# A minibinder on the helices and strand edge of a MaoC-like domain

The binder covers a largely helical surface of a MaoC-like domain-containing protein from a Chloroflexota bacterium. Nonpolar side chains mingle there with arginines and histidines, and a β-strand runs along one side. No binder here has been made or assayed, so structures and binding effects alike are computed.

Target: MTSEMQRRQAGVWGCPPVFYLPGGWMGSTESRQAAGLRAPALSGGKHMALQPTFEAVKEGDQLPTVTLNCDSQRLVLWAAGSGDYYQIHYDKDFAQATGLPDRITHGALKHAVLGRMLHEWVGEKGRVQRVACQYRGMDMIDKDLIAKGIITAKRTENGQNLVDLEIWTEDPSGQKTTPGTATVALP

Starting binder: MFDFSELPKDPDGQALFFLMYILTVPKDVDEAEEMVSEIAKEYPENSPIRKKFEKYLENFRKFKQ

Predicted starting complex, target first:
Amino acid sequence: MTSEMQRRQAGVWGCPPVFYLPGGWMGSTESRQAAGLRAPALSGGKHMALQPTFEAVKEGDQLPTVTLNCDSQRLVLWAAGSGDYYQIHYDKDFAQATGLPDRITHGALKHAVLGRMLHEWVGEKGRVQRVACQYRGMDMIDKDLIAKGIITAKRTENGQNLVDLEIWTEDPSGQKTTPGTATVALP
Amino acid sequence: MFDFSELPKDPDGQALFFLMYILTVPKDVDEAEEMVSEIAKEYPENSPIRKKFEKYLENFRKFKQ
């Protein structure tokens, strides 16, 4: 039986209706402030920011990074929304009893941070097609999780301008904990 | 090992993507509930995707009890 492996391998990223939320939902002040120094500029900068285009991007280009501090409130929020209440993510005694130093982040949360980086980068006219990664490292509670990406190829398929990327998360020591690949479509 | 190598084409998978993306943005459950509630209004009340968003809202509400 490999159904658990198959479910874990299913990739689910990219949704045009999400990108076009009315009322500026994506630009909430608290969410922008959580992203650090760029929070106030995201609202003003988004309507002035350049839409990445297939013609303008090239192999080796690095994406803007996304950083999320995975404190206990973030892990609880993820558990509440996703329904994943496995105790290693919120119960320190339980996590230590299983041999971990402390609580660790959900694998799917790390996947979501990679998806957020891609979604924010591709802009209103872009689309995330594929986000694939492996949960190779553990990311500890109360540490920054840093999503990064670099363009590895450009290609045209079936009238779509596609960009392939290497993507990963790093812990604060620079270790790649969630390596993967992605494909996006750009105008 | 998890491999999300294909994006879902159905409303349920898209709603899941939206929820997973959104859970990295809000600071707390109240902000997350508000965010998902506003997004759900973009879909017809009888649609399958709207019903999936309503389920996520139910999860948040149970957590706050």

The binder has an N-terminal tail and three helices. Each mutant is compared with the reference, the best design so far, which is initially the starting binder. Substitutions always belong to the binder, and the residues they contact belong to the target.

## The tail and helix 2

Asp3Asn removes a charge from a tail residue that grazes Ala132. Here's what it does in the model: affinity stays about the same. The binder shifts and Asn3 finds no steady partner, so the charge seems dispensable.

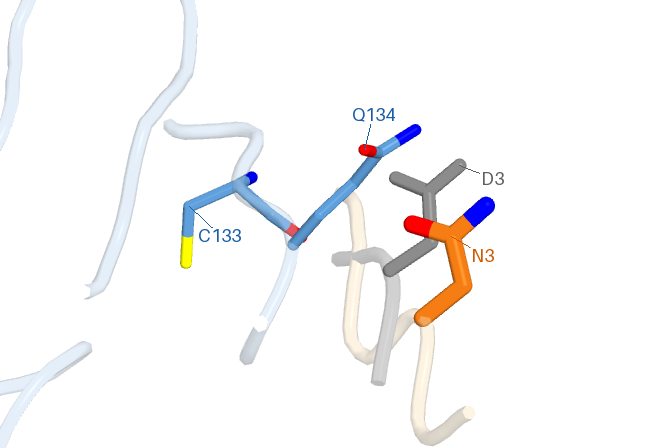
Asp3Asn near target Cys133 and Gln134, with the old side chain gray, the new one orange and target residues blue. Throughout, dashed lines are the polar contacts of just the one model drawn; some don't hold up in repeat predictions, and the text doesn't count them.

Gly13Ala/Met35Arg changes a glycine without steady contacts and a methionine that packs against Trp25 and makes a backbone hydrogen bond with it. With this pair, predicted association seems to hold. Ala13 stays clear of the target, while Arg35, in an adjusted pose, only brushes Ala41, Leu42 and Gly44.

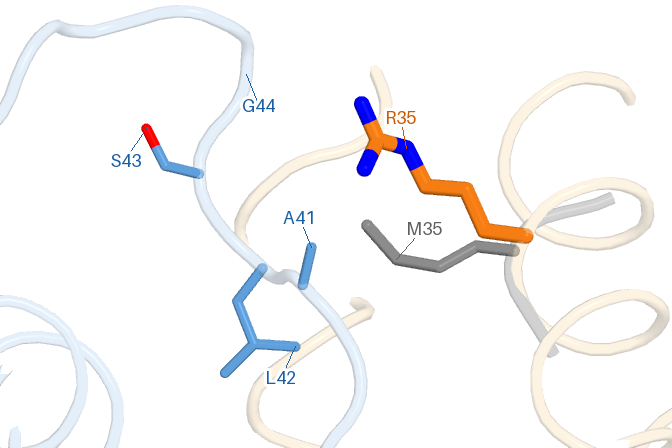
Met35Arg with target Ala41, Leu42, Ser43 and Gly44.

Ile39Leu reshapes a side chain that skims Trp25. The model says it leaves the interface about as strong. The binder moves, Leu39 rests on Trp25 and binder Met35 reaches Leu42, but added contact alone does not displace the reference.

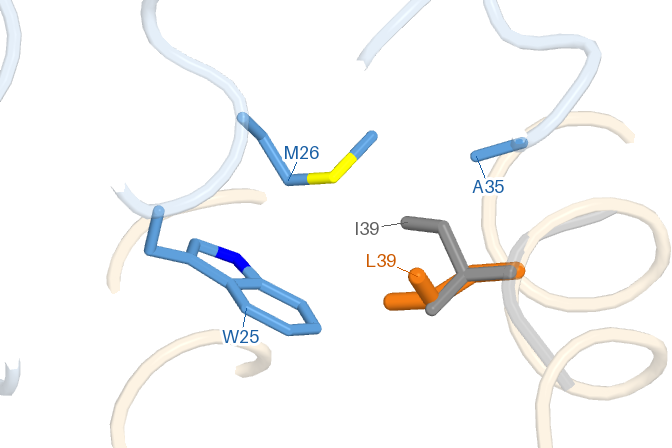
Ile39Leu with target Trp25, Met26 and Ala35.

## Around the rim

Asp28Tyr/Glu34Asn replaces an aspartate lightly touching Gln73 and Leu77, and a glutamate with no steady partner. Here the computed effect is lower affinity. No reliable pose emerges, leaving the cause unresolved.

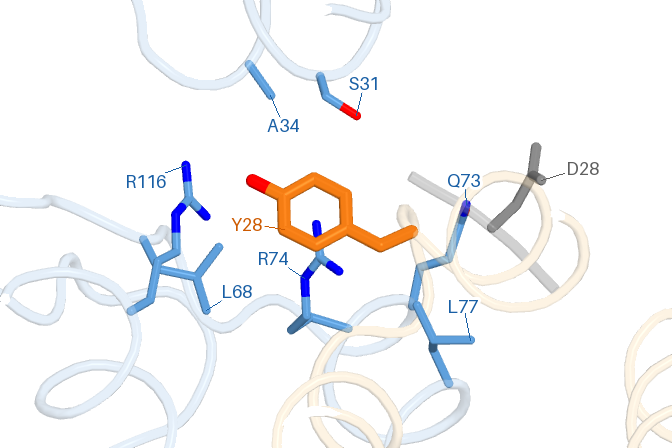
Asp28Tyr with target Gln73, Arg74 and Leu77 among the residues drawn.

Phe63Tyr adds a hydroxyl to a helix 3 ring lying on Val76 and Ala80. Predicted association seems to hold, although the pose is too uncertain to show how the hydroxyl fits.

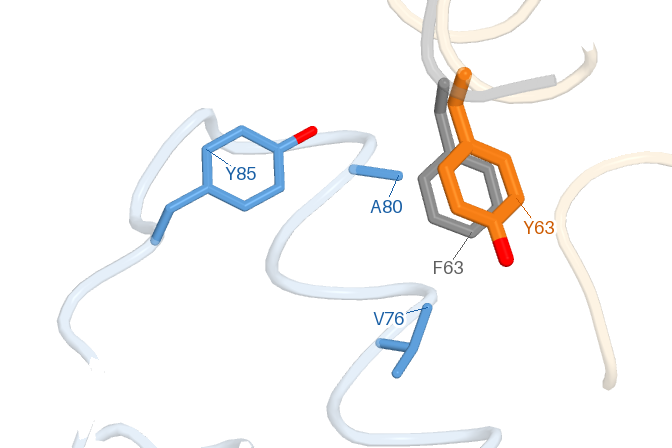
Phe63Tyr with target Val76, Ala80 and Tyr85.

Asp3Asn/Glu6Ile removes tail charges that graze Ala132 and Gly11, respectively. The model says interface strength is roughly preserved. The binder adopts a different pose in which neither new residue has a lasting contact.

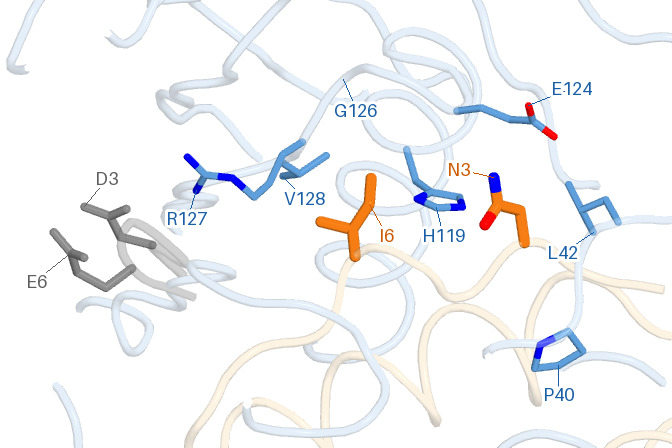
Asp3Asn/Glu6Ile with target His119, Arg127 and Val128 among the residues drawn.

Gln14Glu/Lys27Leu alters a glutamine packed against Cys15 and a lysine that shares a backbone hydrogen bond with Gln73. The pair lowers predicted affinity. Both substitutions make the binder more negative, but without a dependable pose or single mutants we cannot assign the loss.

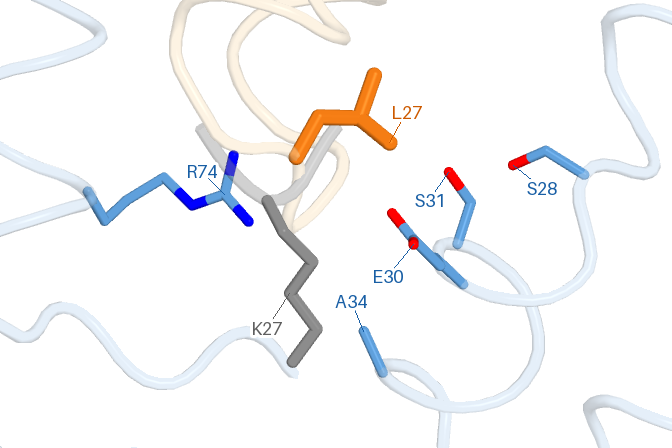
Lys27Leu with target Ser28, Glu30, Ser31, Ala34 and Arg74.

## Packing along the tail and helices

Phe4Ile exchanges a ring resting on His111 for a branched aliphatic group. Modelled association seems to hold. In a shifted pose, Ile4 meets Val18 and binder Phe17 gains Phe19, so alternative nonpolar packing may compensate.

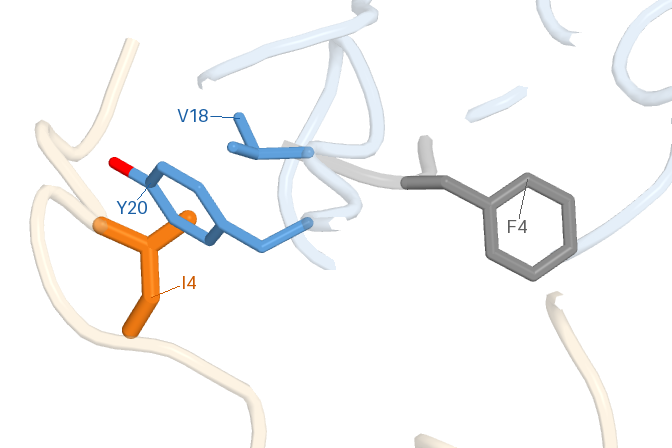
Phe4Ile with target Val18 and Tyr20.

Met20Tyr/Tyr21Arg changes helix 1, where Met20 lies against Trp78 and Ala108, and Tyr21 against Arg116 and His119. The model says the interface keeps about the same strength. Tyr20 packs on Trp78 and Ala112, while Arg21 only skims Leu42 and His119. As the binder moves, its Phe17 reaches His119, perhaps standing in for the lost ring.

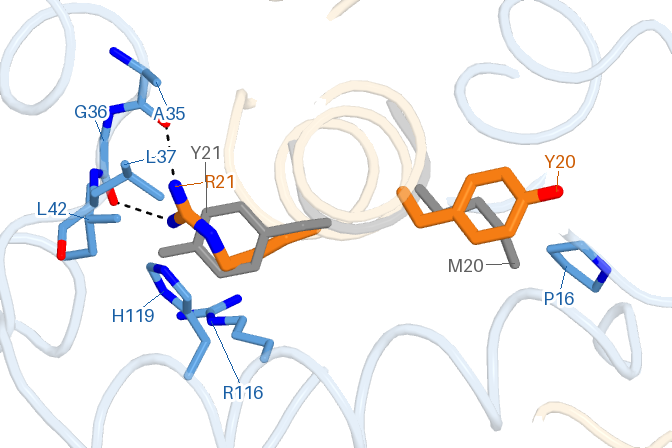
Met20Tyr/Tyr21Arg with target Leu42, Arg116 and His119 among the residues drawn.

Leu7Ala/Glu34Gln shortens a leucine touching Trp13 and neutralizes the unengaged glutamate. Computed affinity is essentially unchanged. The pose is unreliable, however, so this says little about what position 7 needs.

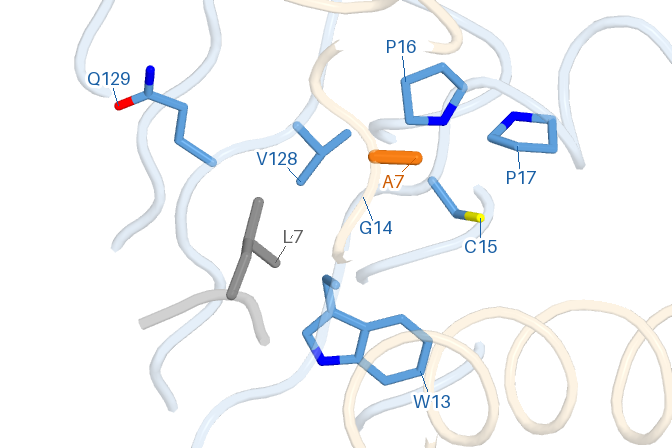
Leu7Ala with target Trp13, Val128 and Gln129 among the residues drawn.

Pro8Asp/Glu42Lys replaces a tail proline without steady contacts and a glutamate packed against Pro22. With this pair, predicted association seems to improve, and the mutant becomes the reference. Asp8 merely brushes Tyr20, and Lys42 has no steady partner. Elsewhere on the repositioned binder, Phe2 pairs its backbone with Cys133, Asp3 forms a salt bridge with Arg130, and Phe17 meets Phe19. Removing proline may free the tail to fit the strand, though neither substitution is isolated.

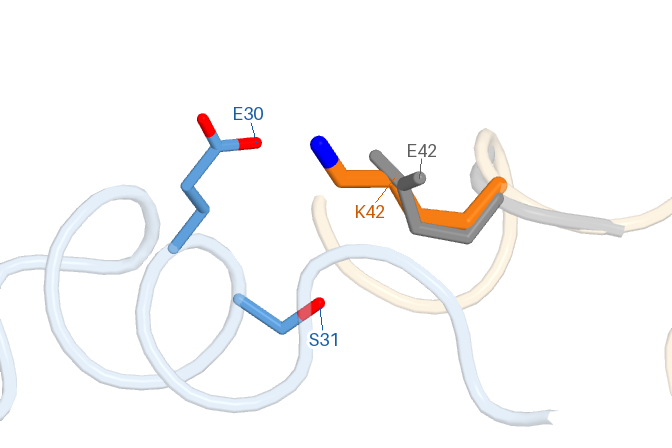
Glu42Lys with target Glu30 and Ser31.

Pro11Arg/Val29Arg replaces a proline with no lasting contact and a valine resting on Leu77. The model says this weakens the interface. A charge beside Leu77 could be costly, as could losing proline's rigidity, but no trustworthy pose settles the matter.

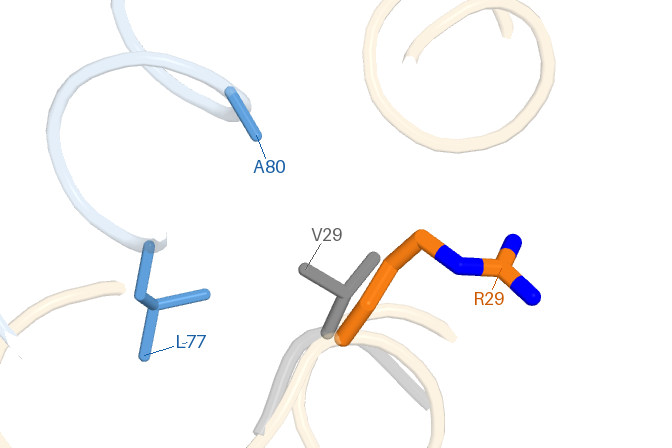
Val29Arg with target Leu77 and Ala80.

## The strand edge and nearby helices

Leu7Ile moves the branch point of a side chain that now packs against Val18, Phe19 and Tyr20. Here's the prediction: affinity rises, and this mutant is the new reference. Ile7 lies on Val128 and Gln129, forming a backbone-to-backbone hydrogen bond with Gln129. Binder Asp8 and Gln14 reach Arg127, and Gln14 also bonds to the Val128 backbone. Meanwhile, binder Phe2 loses Cys133 and Tyr135, and Asp3 loses its salt bridge. β-branched residues favor extended backbones, which may explain why isoleucine suits this edge.

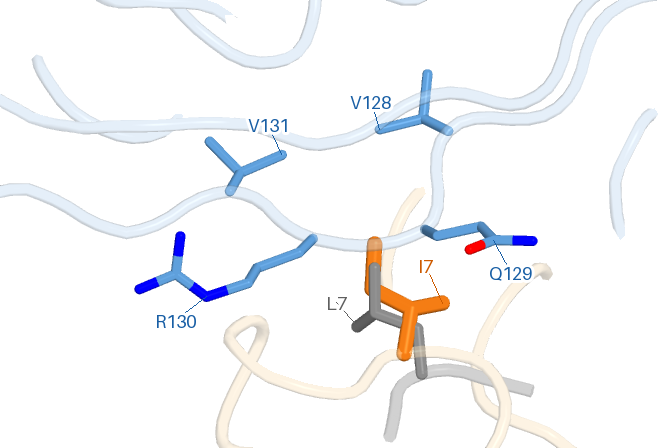
Leu7Ile with target Val128, Gln129, Arg130 and Val131.

Glu6Asn changes a residue that only grazes Gln129. Modelled association seems to deteriorate. Asn6 has no steady contact, and the shifted binder gains packing at Ala132, Trp25 and Leu77. However, binder Asp8 and Gln14 both leave Arg127, breaking Asp8's salt bridge. Glu6 may help position the tail along this arginine-bearing strand.

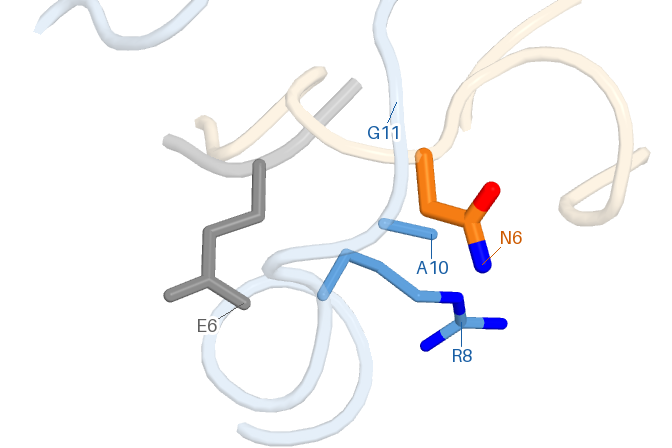
Glu6Asn with target Arg8, Ala10 and Gly11.

Phe17Asn/Phe63Arg removes a ring nestled among Gly115, His119, Val128 and Val131, and another on Val76 and Ala80. The model says this greatly weakens the interface. No credible pose remains. Polar replacements probably serve these nonpolar patches poorly, although each substitution's share is unknown.

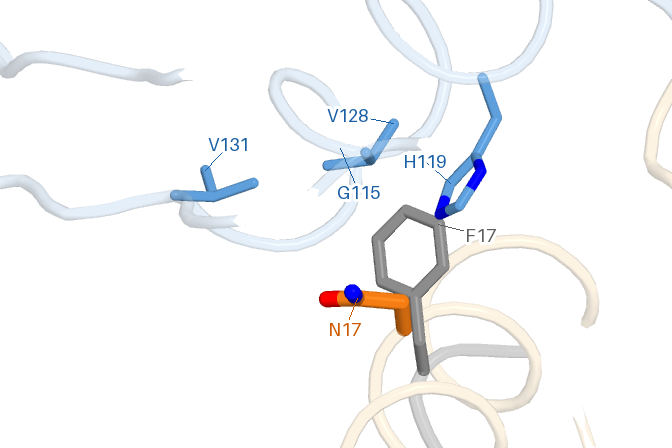
Phe17Asn with target Gly115, His119, Val128 and Val131.

Met1Gly/Ser5Asn trims an unengaged methionine and enlarges a serine that brushes Gln129, Arg130 and Val131. The pair raises computed affinity and is carried forward as the reference. Gly1 remains free, Asn5 packs against Arg130, and a shift brings binder Lys42 onto Pro17. Asparagine may fit the strand more closely, but removing methionine could also contribute.

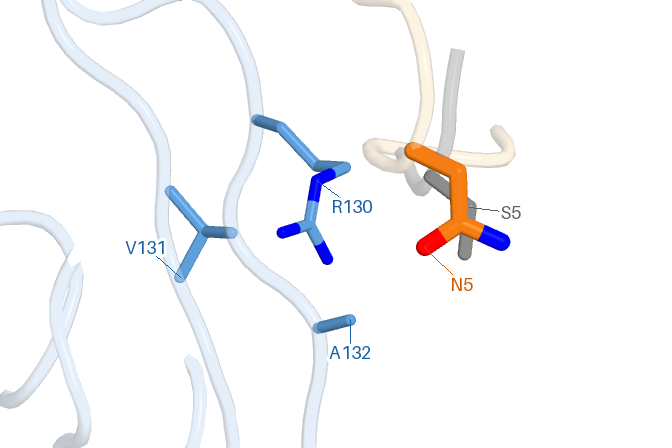
Ser5Asn with target Arg130, Val131 and Ala132.

Met35Arg, now alone, again replaces the methionine on Trp25. Predicted association seems to deteriorate sharply. Arg35 just reaches Gln33, and the displaced binder loses the contact between its Lys42 and Pro17. The same substitution was tolerated alongside Gly13Ala in the starting binder, so its cost evidently depends on context. The present arrangement may rely more on methionine's nonpolar packing.

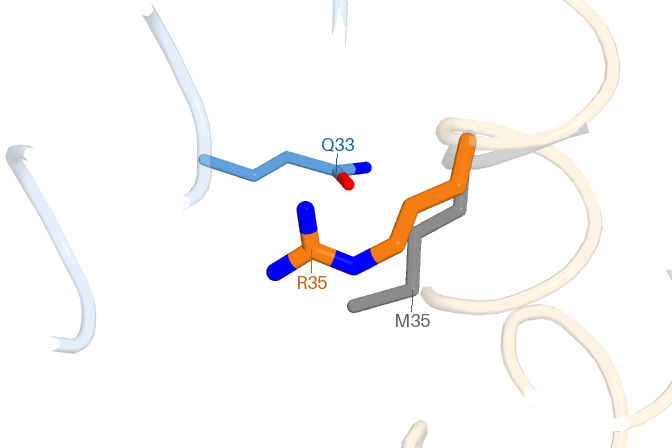
Met35Arg with target Gln33.

Asp3Asn/Thr24Val changes an aspartate that now lacks steady contacts and a threonine seated against Leu68, Ala112 and Val113, with a backbone hydrogen bond involving Arg116. The model says the interface becomes much weaker. Asn3 stays unengaged, while Val24 keeps those contacts and adds packing on Trp78 and Arg116. Yet the binder moves, and its Met35 and Lys42 lose Trp25 and Pro17. The earlier tolerance of Asp3Asn casts suspicion on losing threonine's hydroxyl, but that was in a different background.

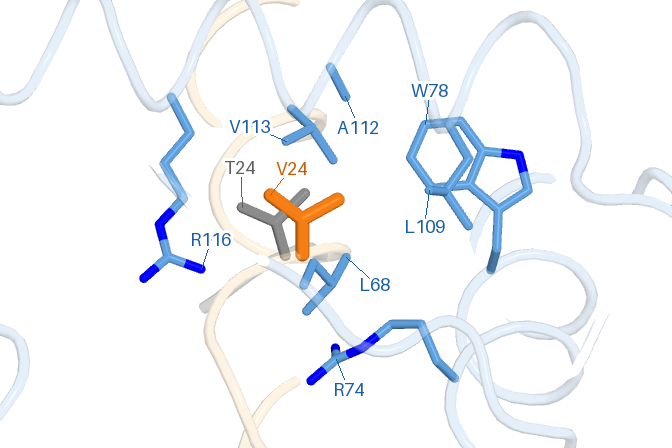
Thr24Val with target Leu68, Arg74, Trp78, Leu109, Ala112, Val113 and Arg116.

## The whole interface

The best design carries Met1Gly/Ser5Asn/Leu7Ile/Pro8Asp/Glu42Lys. It is predicted to bind far better than the starting binder, with a confidently modelled interface.

Best binder: GFDFNEIDKDPDGQALFFLMYILTVPKDVDEAEEMVSEIAKKYPENSPIRKKFEKYLENFRKFKQ

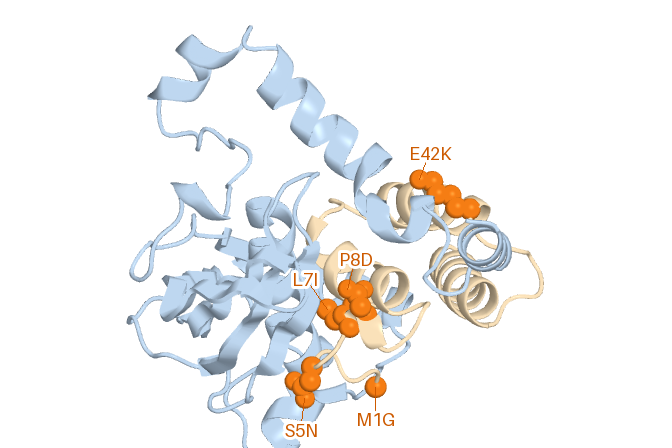
The final complex, with the target pale blue, the binder pale orange and side chains that differ from the start as orange spheres.

At the strand edge, the predictions favor an extended tail. Binder Phe4 and Ile7 pair their backbones with target Val131 and Gln129, with β-branched isoleucine preferred to leucine at position 7. Binder Asn5 lies against target Arg130, while acidic Asp8 and polar Gln14 engage target Arg127. Glu6 is worth retaining over asparagine despite its slight direct contact.

Across the helices, the models favor aromatic and aliphatic packing. Binder Phe17 sits by target His119 and Val131, and Phe60 and Phe63 cover the patch around target Ala80. Binder Met20, Leu23 and Val29 meet target Ala112, Trp78 and Leu77, respectively, and Met35 rests on target Trp25. Small, polar Thr24 fits near target Arg116, and the loop after it makes backbone hydrogen bonds with target Gln73 and Arg74.

The predictions discourage replacing binder Phe17 and Phe63 together with polar residues, putting arginine at position 35 in this design, or combining Thr24Val with Asp3Asn. They also caution against local gains in packing that come with lost contacts elsewhere.